# Reading a nanobody interface on a CheW-like domain

The starting design is a nanobody (VHH) that rests its three CDR loops against strands, loops and a helical patch of its target, a CheW-like domain-containing protein from an unclassified Clostridium.

Target: MNREKEGCRMEIETARELLCFSSDGAYYAVDFLDIVEICIHIRLQFVPRQPEHFCGVFYYKGMIVPVVRLGGRREEMPDGNATVLVVKGKPDLFGILLPGSPWMESVEEKHLAKDHSGAVIPERWAAKGIYWKHDRMICLLDIDRSKEMLSADVRI

Starting design: QVQLVESGGGLVQAGGSLRLSCAASGFTSTIDVMGWYRQAPGKEREFVAAISSSIGFTYYADSVKGRFTISRDNAKNTVYLQMNSLKPEDTAVYYCAVRARDRGSRGLRYKYWGQGTQVTVSS

Backbone model:
């Protein structure tokens, strides 16, 4: 296997690059390929009569982007200092409110445990599975499926 | 033949700048992530910066944020690391890493590593 890739010195491994973050005491990840941008110092605009997981909207490159938080618990709106992880979802972009600093992990694809029955997955979110890294259980989010589930809640 | 050729390393004074390049050739599949890692003597390899191929999303380790800039030339399959305001702590072997899709129907993605280039920052 490694010798088939002449010109490369290191082991060839199946890998997934993850942007990881914590929320409400649990760890989550988004595949690096699903990420559009991390926007800092964002002032969210409140929209009345929205579900509790909805944090507001902000203007992003000519678009209104809805922002959600992980977890079902109501939280205080960030006052002009939100960090938003903008992700690709079908059909439109959406943002995930990042409560703290994210970090990168590189994991082997084969180590994805698809049975995630023991993971804390917030209502309206879907997961692809879990990884164990540095004694942390990290839940890999399914962005496309979660977008569908989140959109169903806000459709009138 | 898949190849990753790193260049631009060397010896530089603290506060100086270097630009690393990594040219990727021989890939028959789509490259989707390119990045840089580094390893100092006696330490584990650590992430430095990465860039996605399609959107151009960039992400940096906290230790280099604001000082280093990653960029790529999609036409040349080349990734760059502009390193400014270098510190002795930046001394390491810098490795180019590339993630590319296997041509097979299964869509597995493989991570390839370059041979590394030495960066030494003197005080």
């Amino acid at each position: 296997m490694n010798r088939e890739k002449e010109g490369c010195r290191m082991e060839i491994e199946t890998a997934r690059e993850l942007l990881c973050f914590s929320s409400d005491g649990a760890y989550y990840a988004v595949d690096f390929l699903d990420i559009v941008e991390i926007c800092i110092h964002i002032r969210l605009q409140f929209v009345p009569r929205q579900p509790e997981h909805f944090c507001g909207v902000f203007y992003y490159k000519g678009m209104i982007v809805p922002v959600v938080r992980l977890g079902g618990r109501r939280e205080e709106m960030p006052d002009g200092n939100a960090t938003v992880l903008v992700v690709k979802g079908k059909p439109d972009l959406f943002g995930i409110l990042l409560p703290g600093s994210p970090w990168m992990e590189s994991v082997e694809e084969k180590h994805l445990a698809k049975d995630h029955s023991g993971a804390v997955i917030p209502e309206r979110w879907a997961a692809k599975g879990i990884y164990w890294k540095h004694d942390r259980m990290i839940c890999l989010l399914d962005i496309d499926r979660s977008k569908e589930m989140l959109s169903a809640d806000v459709r009138i | 033949q898949v190849q990753l050729v790193e260049s631009g390393g060397g010896l530089v004074q603290a506060g100086g700048s270097l630009r690393l390049s990594c040219a990727a050739s021989g890939f028959t599949s789509t490259i989707d992530v390119m990045g840089w890692y580094r390893q100092a003597p006696g330490k584990e390899r650590e992430f430095v910066a990465a860039i996605s191929s399609s959107i151009g999303f960039t992400y940096y380790a906290d230790s280099v944020k604001g000082r280093f800039t990653i960029s790529r030339d999609n036409a040349k399959n080349t990734v760059y690391l502009q390193m400014n305001s270098l510190k002795p702590e930046d001394t390491a072997v810098y490795y180019c890493a590339v993630r590319a899709r296997d041509r097979g129907s299964r869509g597995l993605r493989y991570k390839y590593w370059g041979q590394g280039t030495q960066v030494t920052v003197s005080s």

Binder CDR2 covers the hydrophobic surface around target F32, and CDR1 meets target F32 and L33. CDR3 pairs with the backbone of target E13 and A15 and forms salt bridges with target E17 and D31.

All structures and outcomes here are computed predictions, untested by experiment. Numbering is sequential along each chain rather than by an antibody scheme. Swaps are always in the binder, and each variant is built from and compared with the running best.

## 1. Y110V

Problem: In CDR3, Y110 lies against target I12 and T14. Is predicted binding worse or better with Y110V?

Solution: Worse, so the starting design stays. Valine touches target M10 instead, and binder R109 loses its backbone hydrogen bond with target A15. The short, branched side chain may shift how the loop sits.

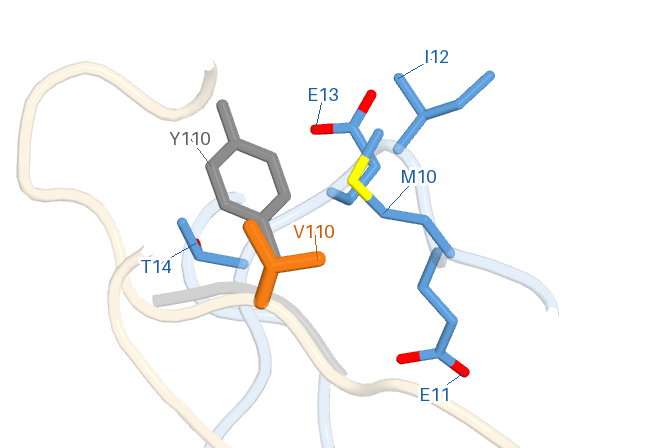
Y110V, with the old side chain in gray, the new one in orange, and target M10, I12 and T14 in blue. Throughout, dashed lines are the polar contacts of just the one model drawn; the discussion ignores those that don't recur across predictions.

## 2. S54D/K111R

Problem: S54 in CDR2 has no lasting contact. K111 in CDR3 touches target A15, forms a salt bridge with E17, and hydrogen-bonds to S106 and the E13 backbone. Verdict on S54D/K111R?

Solution: Predicted to be beneficial, and both swaps enter the running best. D54 forms a salt bridge with target K88, while R111 keeps lysine's contacts and adds a salt bridge with target E13. Better charge pairing probably helps, though neither swap can be credited alone.

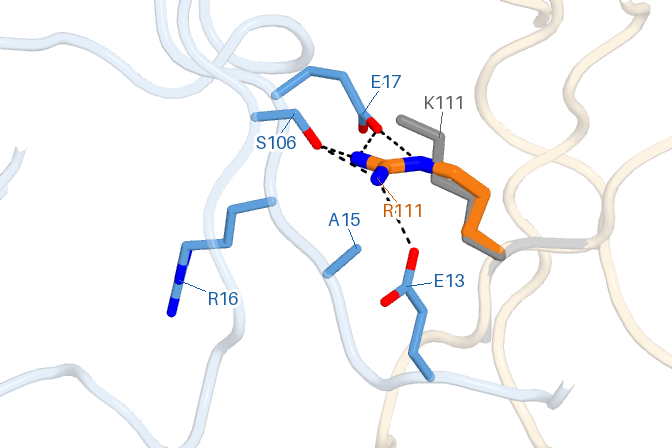
K111R with target E13, A15, E17 and S106.

## 3. F57L/Y110N

Problem: F57 in CDR2 nestles among target F32, I35, E37 and I38, while binder Y110 touches target I12. Does F57L/Y110N make the binder less effective?

Solution: Yes, predicted binding is far poorer, and the variant is dropped. L57 trades target I38 for V36, N110 leaves target I12 to hydrogen-bond with T14, and binder S52 loses target F32. Replacing both rings likely thins the hydrophobic packing.

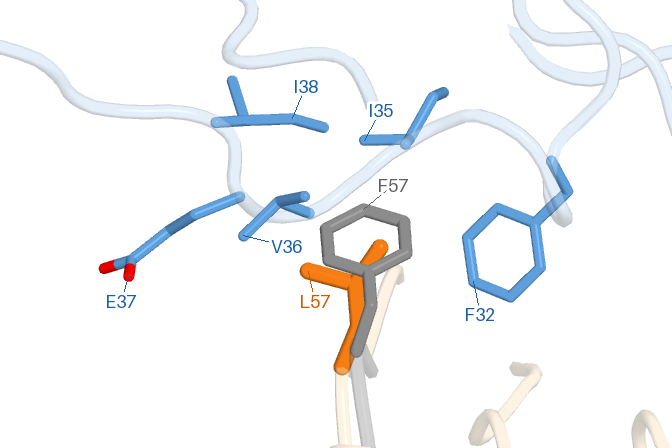
F57L with target F32, I35, V36, E37 and I38.

## 4. S52D/Y112N

Problem: S52 in CDR2 sits against target F32, and Y112 in CDR3 against target I12. Is predicted binding worse or better with S52D/Y112N?

Solution: Far worse, and neither swap is kept. The variant cannot be placed reliably, so its contacts are unknown. Pressing a charge against a phenyl ring is one plausible cost, and losing the tyrosine is another.

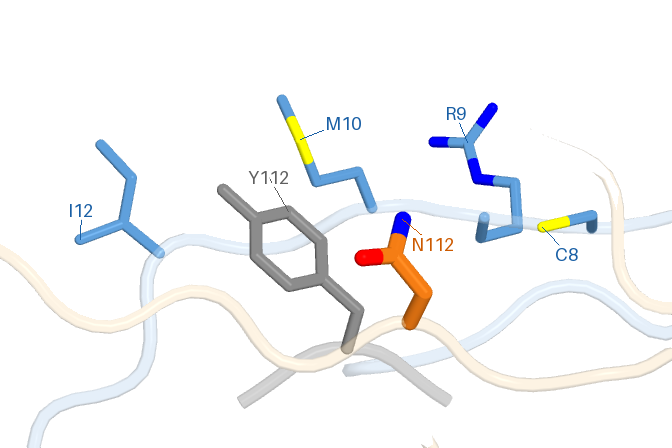
Y112N with target C8, M10 and I12.

## 5. Y59A

Problem: Y59 in CDR2 spans target L19, F32, I38, P102 and M104, and hydrogen-bonds to the P102 backbone. Verdict on Y59A?

Solution: Detrimental in the model, so tyrosine stays. Alanine reaches only target M104. A new hydrogen bond from binder W113 to target E13 apparently cannot make up for the ring's packing and its bond to the backbone.

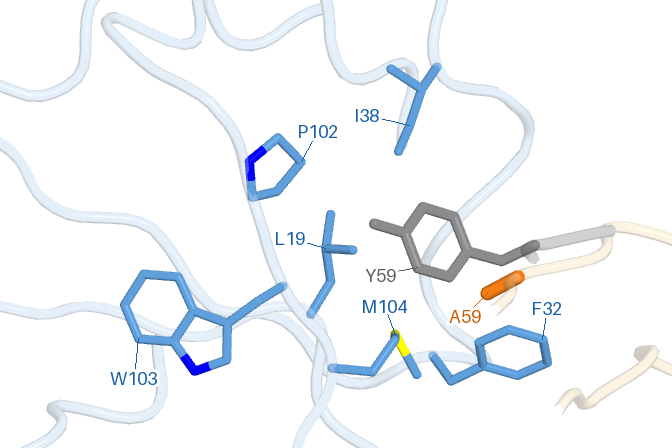
Y59A with target L19, F32, I38, P102 and M104.

## 6. I51P/R99P

Problem: I51 in CDR2 only grazes target F32, while R99 in CDR3 forms salt bridges with target E17 and D31. Does I51P/R99P render the binder less effective?

Solution: Yes, it is predicted to be far less effective and is discarded. No dependable binding geometry emerges. Proline cannot form arginine's salt bridges, and its constrained backbone could distort either loop.

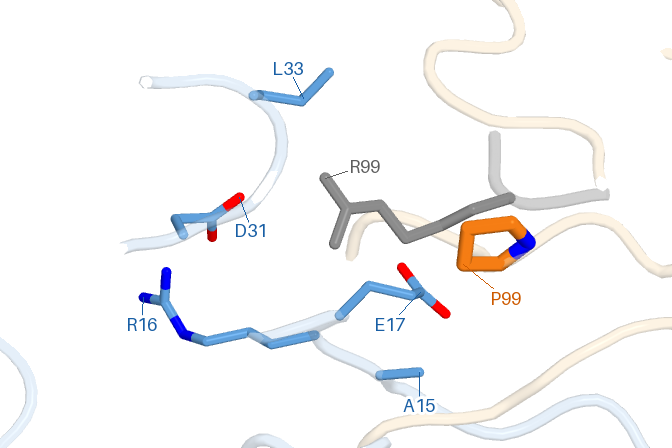
R99P, overlaid on the earlier design's pose, with target A15, E17, D31 and L33.

## 7. F57Y/Y59V

Problem: Binder F57 and Y59 share target F32 and I38, with Y59 also bonding to the target P102 backbone. Is predicted binding worse or better with F57Y/Y59V?

Solution: Far worse, and the running best stands. The model settles on no clear placement. Valine probably falls short of the surface tyrosine covers, and the added hydroxyl at binder position 57 may carry its own cost.

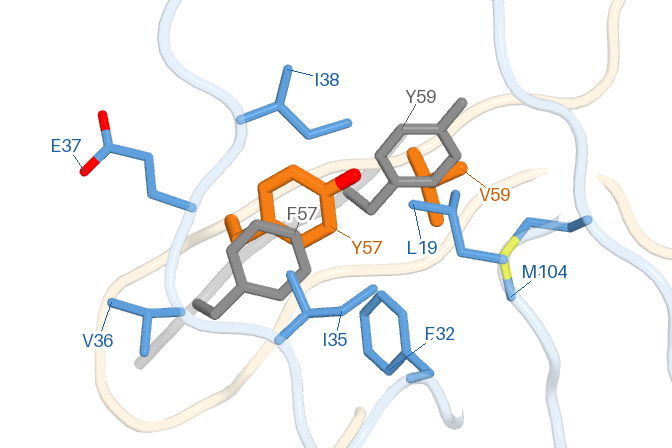
F57Y/Y59V with target L19, F32, I38 and M104.

## 8. F57Y/Y59L

Problem: Besides their shared contacts, binder F57 reaches target I35 and E37, and binder Y59 reaches target L19 and M104. Verdict on F57Y/Y59L?

Solution: Predicted to be strongly detrimental, and not kept. Again the complex is uncertain. Leucine is hydrophobic but offers neither a flat ring nor a hydroxyl. Because this variant and the previous one share F57Y, the loss cannot be assigned to position 59 alone.

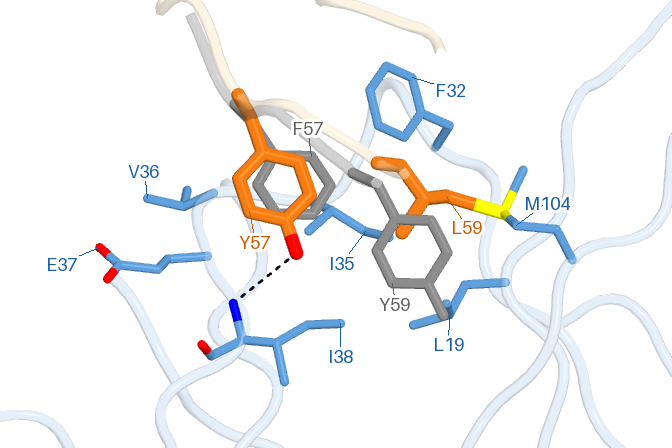
F57Y/Y59L with target L19, F32, I35, E37 and M104.

## 9. Y59Q

Problem: Binder Y59 combines a hydrogen bond to target P102 with packing across L19, F32, I38 and M104. Does Y59Q make the binder less effective?

Solution: Yes, computed binding falls sharply, so tyrosine remains. Glutamine retains target L19 and M104 but loses F32, I38 and P102, hydrogen bond included. An amide left on a hydrophobic surface without a partner may explain why it fares even worse than alanine.

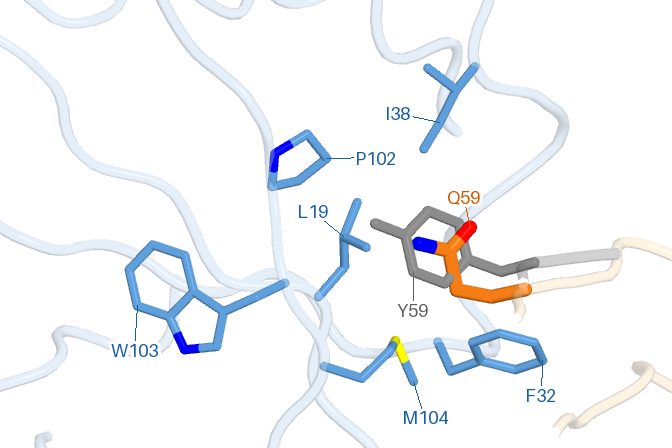
Y59Q with target L19, F32, I38, P102 and M104.

## 10. F57I/R109Q

Problem: Binder F57 contacts target F32, I35, E37 and I38. R109 in CDR3 pairs backbones with target A15 and lies near the like charge of target R16. Is predicted binding worse or better with F57I/R109Q?

Solution: Far worse, and both swaps are dropped. I57 holds only target F32 and E37. Q109 loses the backbone bond and merely brushes the target, while binder R99 now lies near target R16. These changes probably outweigh any repulsion relieved at binder position 109.

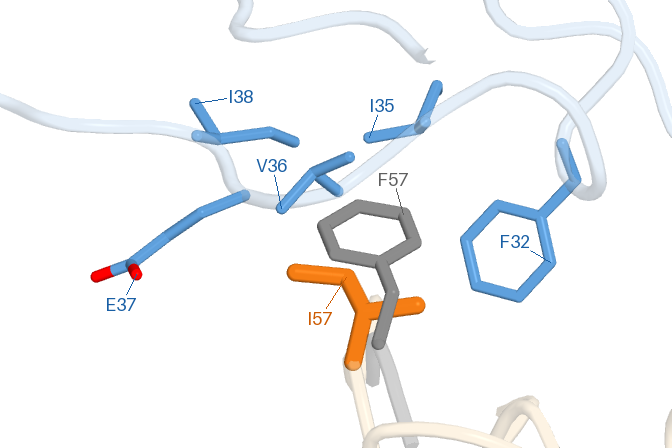
F57I with target F32, I35, E37 and I38.

## 11. R109D

Problem: Binder R109 bonds to target A15 through its backbone, with its positive side chain close to target R16. Verdict on R109D?

Solution: Predicted to be beneficial, and D109 joins the running best. Aspartate preserves the backbone bond and removes this position's like-charge pairing. That relief likely explains the gain, even though binder R99 now sits near target R16.

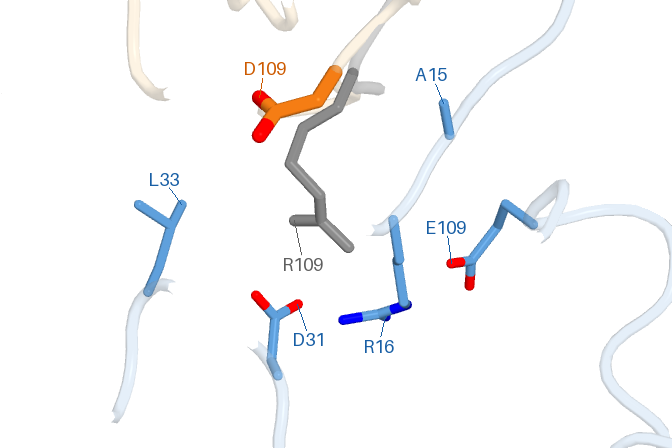
R109D with target A15, R16, D31 and L33.

## 12. Y59S/R111Q

Problem: Binder Y59 covers the patch around target F32 and M104. Binder R111 touches target A15, forms a salt bridge with E17, and hydrogen-bonds to S106 and the R16 backbone. Does Y59S/R111Q render the binder less effective?

Solution: Yes, far less in the prediction, and it is set aside. There is no trustworthy complex to inspect. Removing a ring from CDR2 and a charge from CDR3 plausibly loosens both loops.

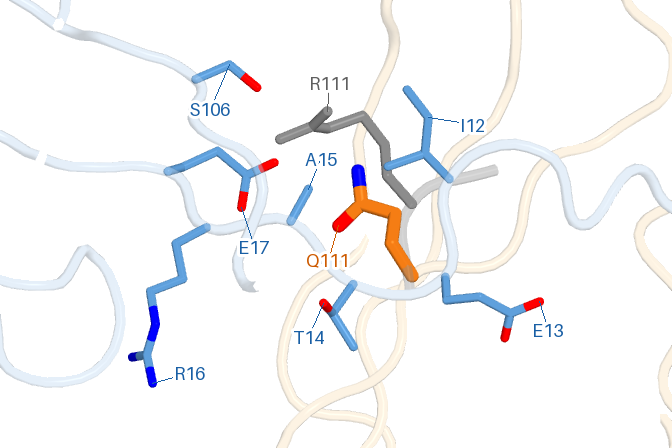
R111Q with target A15, R16, E17 and S106.

## 13. V33I/Y112N

Problem: V33 in CDR1 rests on target F32 and L33, and binder Y112 now touches target M10. Is predicted binding worse or better with V33I/Y112N?

Solution: Worse, so neither swap carries forward. I33 adds contact with target E17, but N112 finds no stable partner and binder Y110 loses target T14. Looser CDR3 packing may be responsible, although the swaps are not separated.

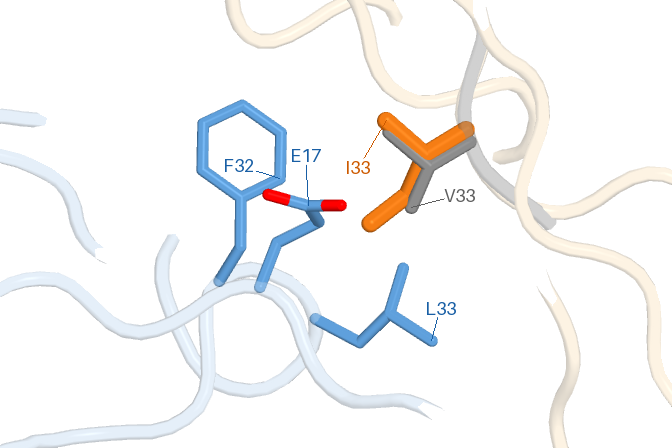
V33I with target E17, F32 and L33.

## 14. F57E

Problem: Binder F57 lies across target F32 and the stretch from I35 to I38. Verdict on F57E?

Solution: Strongly detrimental in the model, so phenylalanine stays. No convincing bound arrangement appears. Glutamate would bring a negative charge onto a largely hydrophobic patch beside target E37, probably an unfavorable setting.

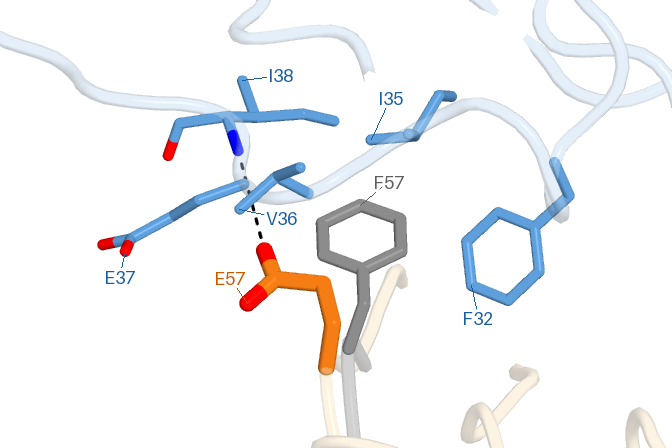
F57E with target F32, I35, V36, E37 and I38.

## 15. S52T/I55V

Problem: In CDR2, S52 touches target F32 and I55 touches target V36. Does S52T/I55V make the binder less effective?

Solution: No, it is predicted to be more effective and becomes the running best. T52 stays on target F32, V55 only skims target I35, V36 and K88, and binder V33 trades target F32 for E17. Threonine's extra methyl might improve the fit, but the contacts do not clearly explain the gain or single out either swap.

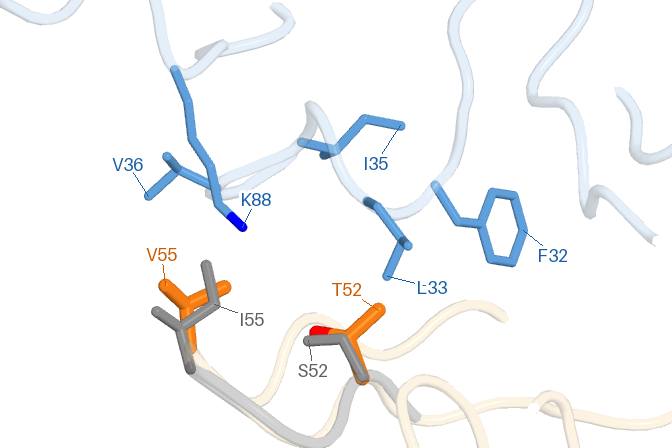
S52T/I55V with target F32, I35, V36 and K88.

## 16. F57L/Y112R

Problem: Binder F57 meets target F32, I35, V36 and I38, while binder Y112 now leans on target C8. Is predicted binding worse or better with F57L/Y112R?

Solution: Worse, and the running best holds. L57 gains target E37 but again loses I38. R112 only brushes target I12, binder Y110 loses target E13, and binder R111 loses its bond to the target R16 backbone. Added packing by binder V33 and Y59 seems insufficient to replace the rings.

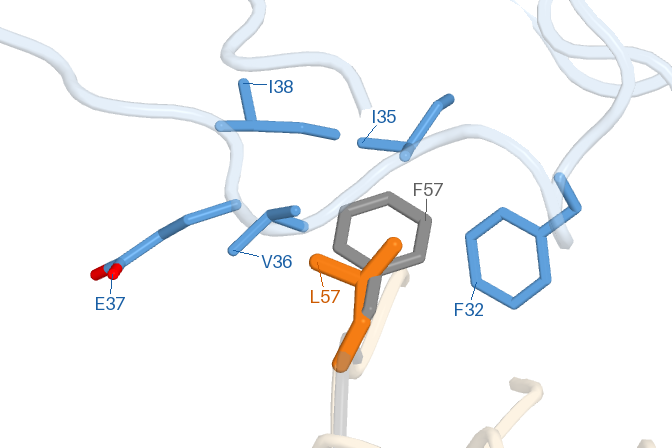
F57L with target F32, I35, V36, E37 and I38.

## 17. D102E/Y110R

Problem: D102 in CDR3 makes no regular contact, while binder Y110 lies on target I12 and E13. Verdict on D102E/Y110R?

Solution: Predicted to be about neutral, and not adopted. E102 also lacks a steady partner, R110 keeps target I12, and binder V33 loses target E17. Arginine's long side chain may stand in for tyrosine on target I12, which valine and asparagine fail to hold.

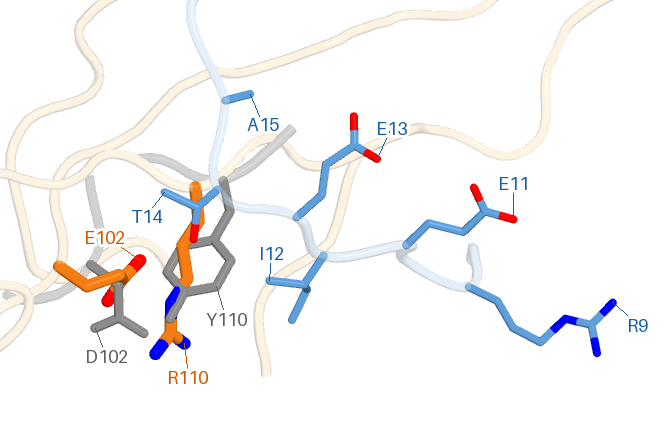
D102E/Y110R with target E11, I12, E13 and T14.

## 18. F57P

Problem: The ring of binder F57 covers target F32, I35, V36 and I38. Does F57P render the binder less effective?

Solution: Yes, modelled binding is far worse, and the swap is rejected. Proline keeps the other contacts but misses target I38. Binder D54 loses its salt bridge with target K88, and binder V33 shifts from target E17 to F32. Shorter reach and a reshaped CDR2 probably both contribute.

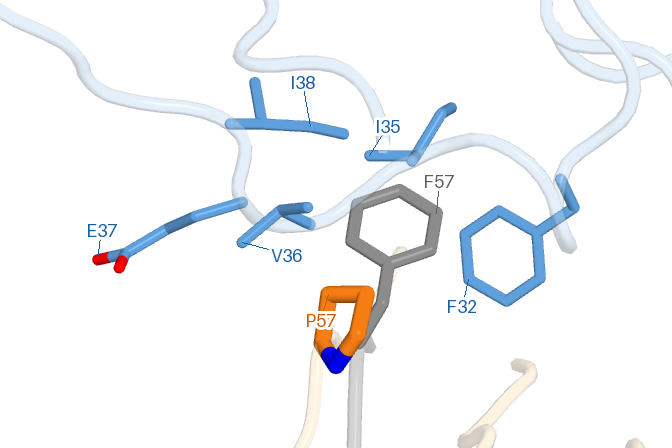
F57P with target F32, I35, V36 and I38.

## The overall best design

Variant 15 is the overall best, carrying S52T/S54D/I55V/R109D/K111R. It is predicted to bind far better than the starting design, and its interface is modelled with confidence.

Final design: QVQLVESGGGLVQAGGSLRLSCAASGFTSTIDVMGWYRQAPGKEREFVAAITSDVGFTYYADSVKGRFTISRDNAKNTVYLQMNSLKPEDTAVYYCAVRARDRGSRGLDYRYWGQGTQVTVSS

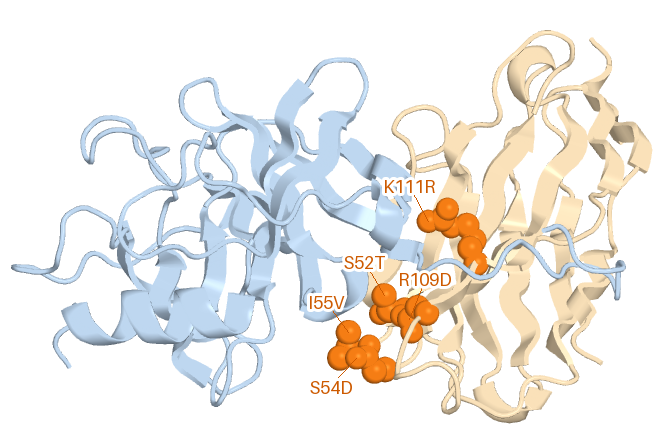
The final complex, with the target in pale blue, the binder in pale orange, and side chains that differ from the start as orange spheres.

## What this target wants from a binder

The predictions favor aromatic side chains on the hydrophobic patch around target F32 and I38: phenylalanine at binder position 57 and tyrosine at 59, which also hydrogen-bonds to the target P102 backbone. Every variant altering either fares worse. Nearby, they favor binder T52 and V55, tested only as a pair.

Around that patch, they favor complementary charges: binder D54 facing target K88 together with binder R111 facing target E17, and binder R99 between target E17 and D31. At binder position 109, near target R16, aspartate is preferred to arginine, with the backbone bond to target A15 intact. Binder position 110 appears to need enough length to reach target I12. Tyrosine remains the safest choice at binder position 112, though it is never swapped alone.

The predictions argue against smaller or charged replacements for the CDR2 rings, prolines at the interface, and swaps that loosen CDR3's pairing with the target backbone.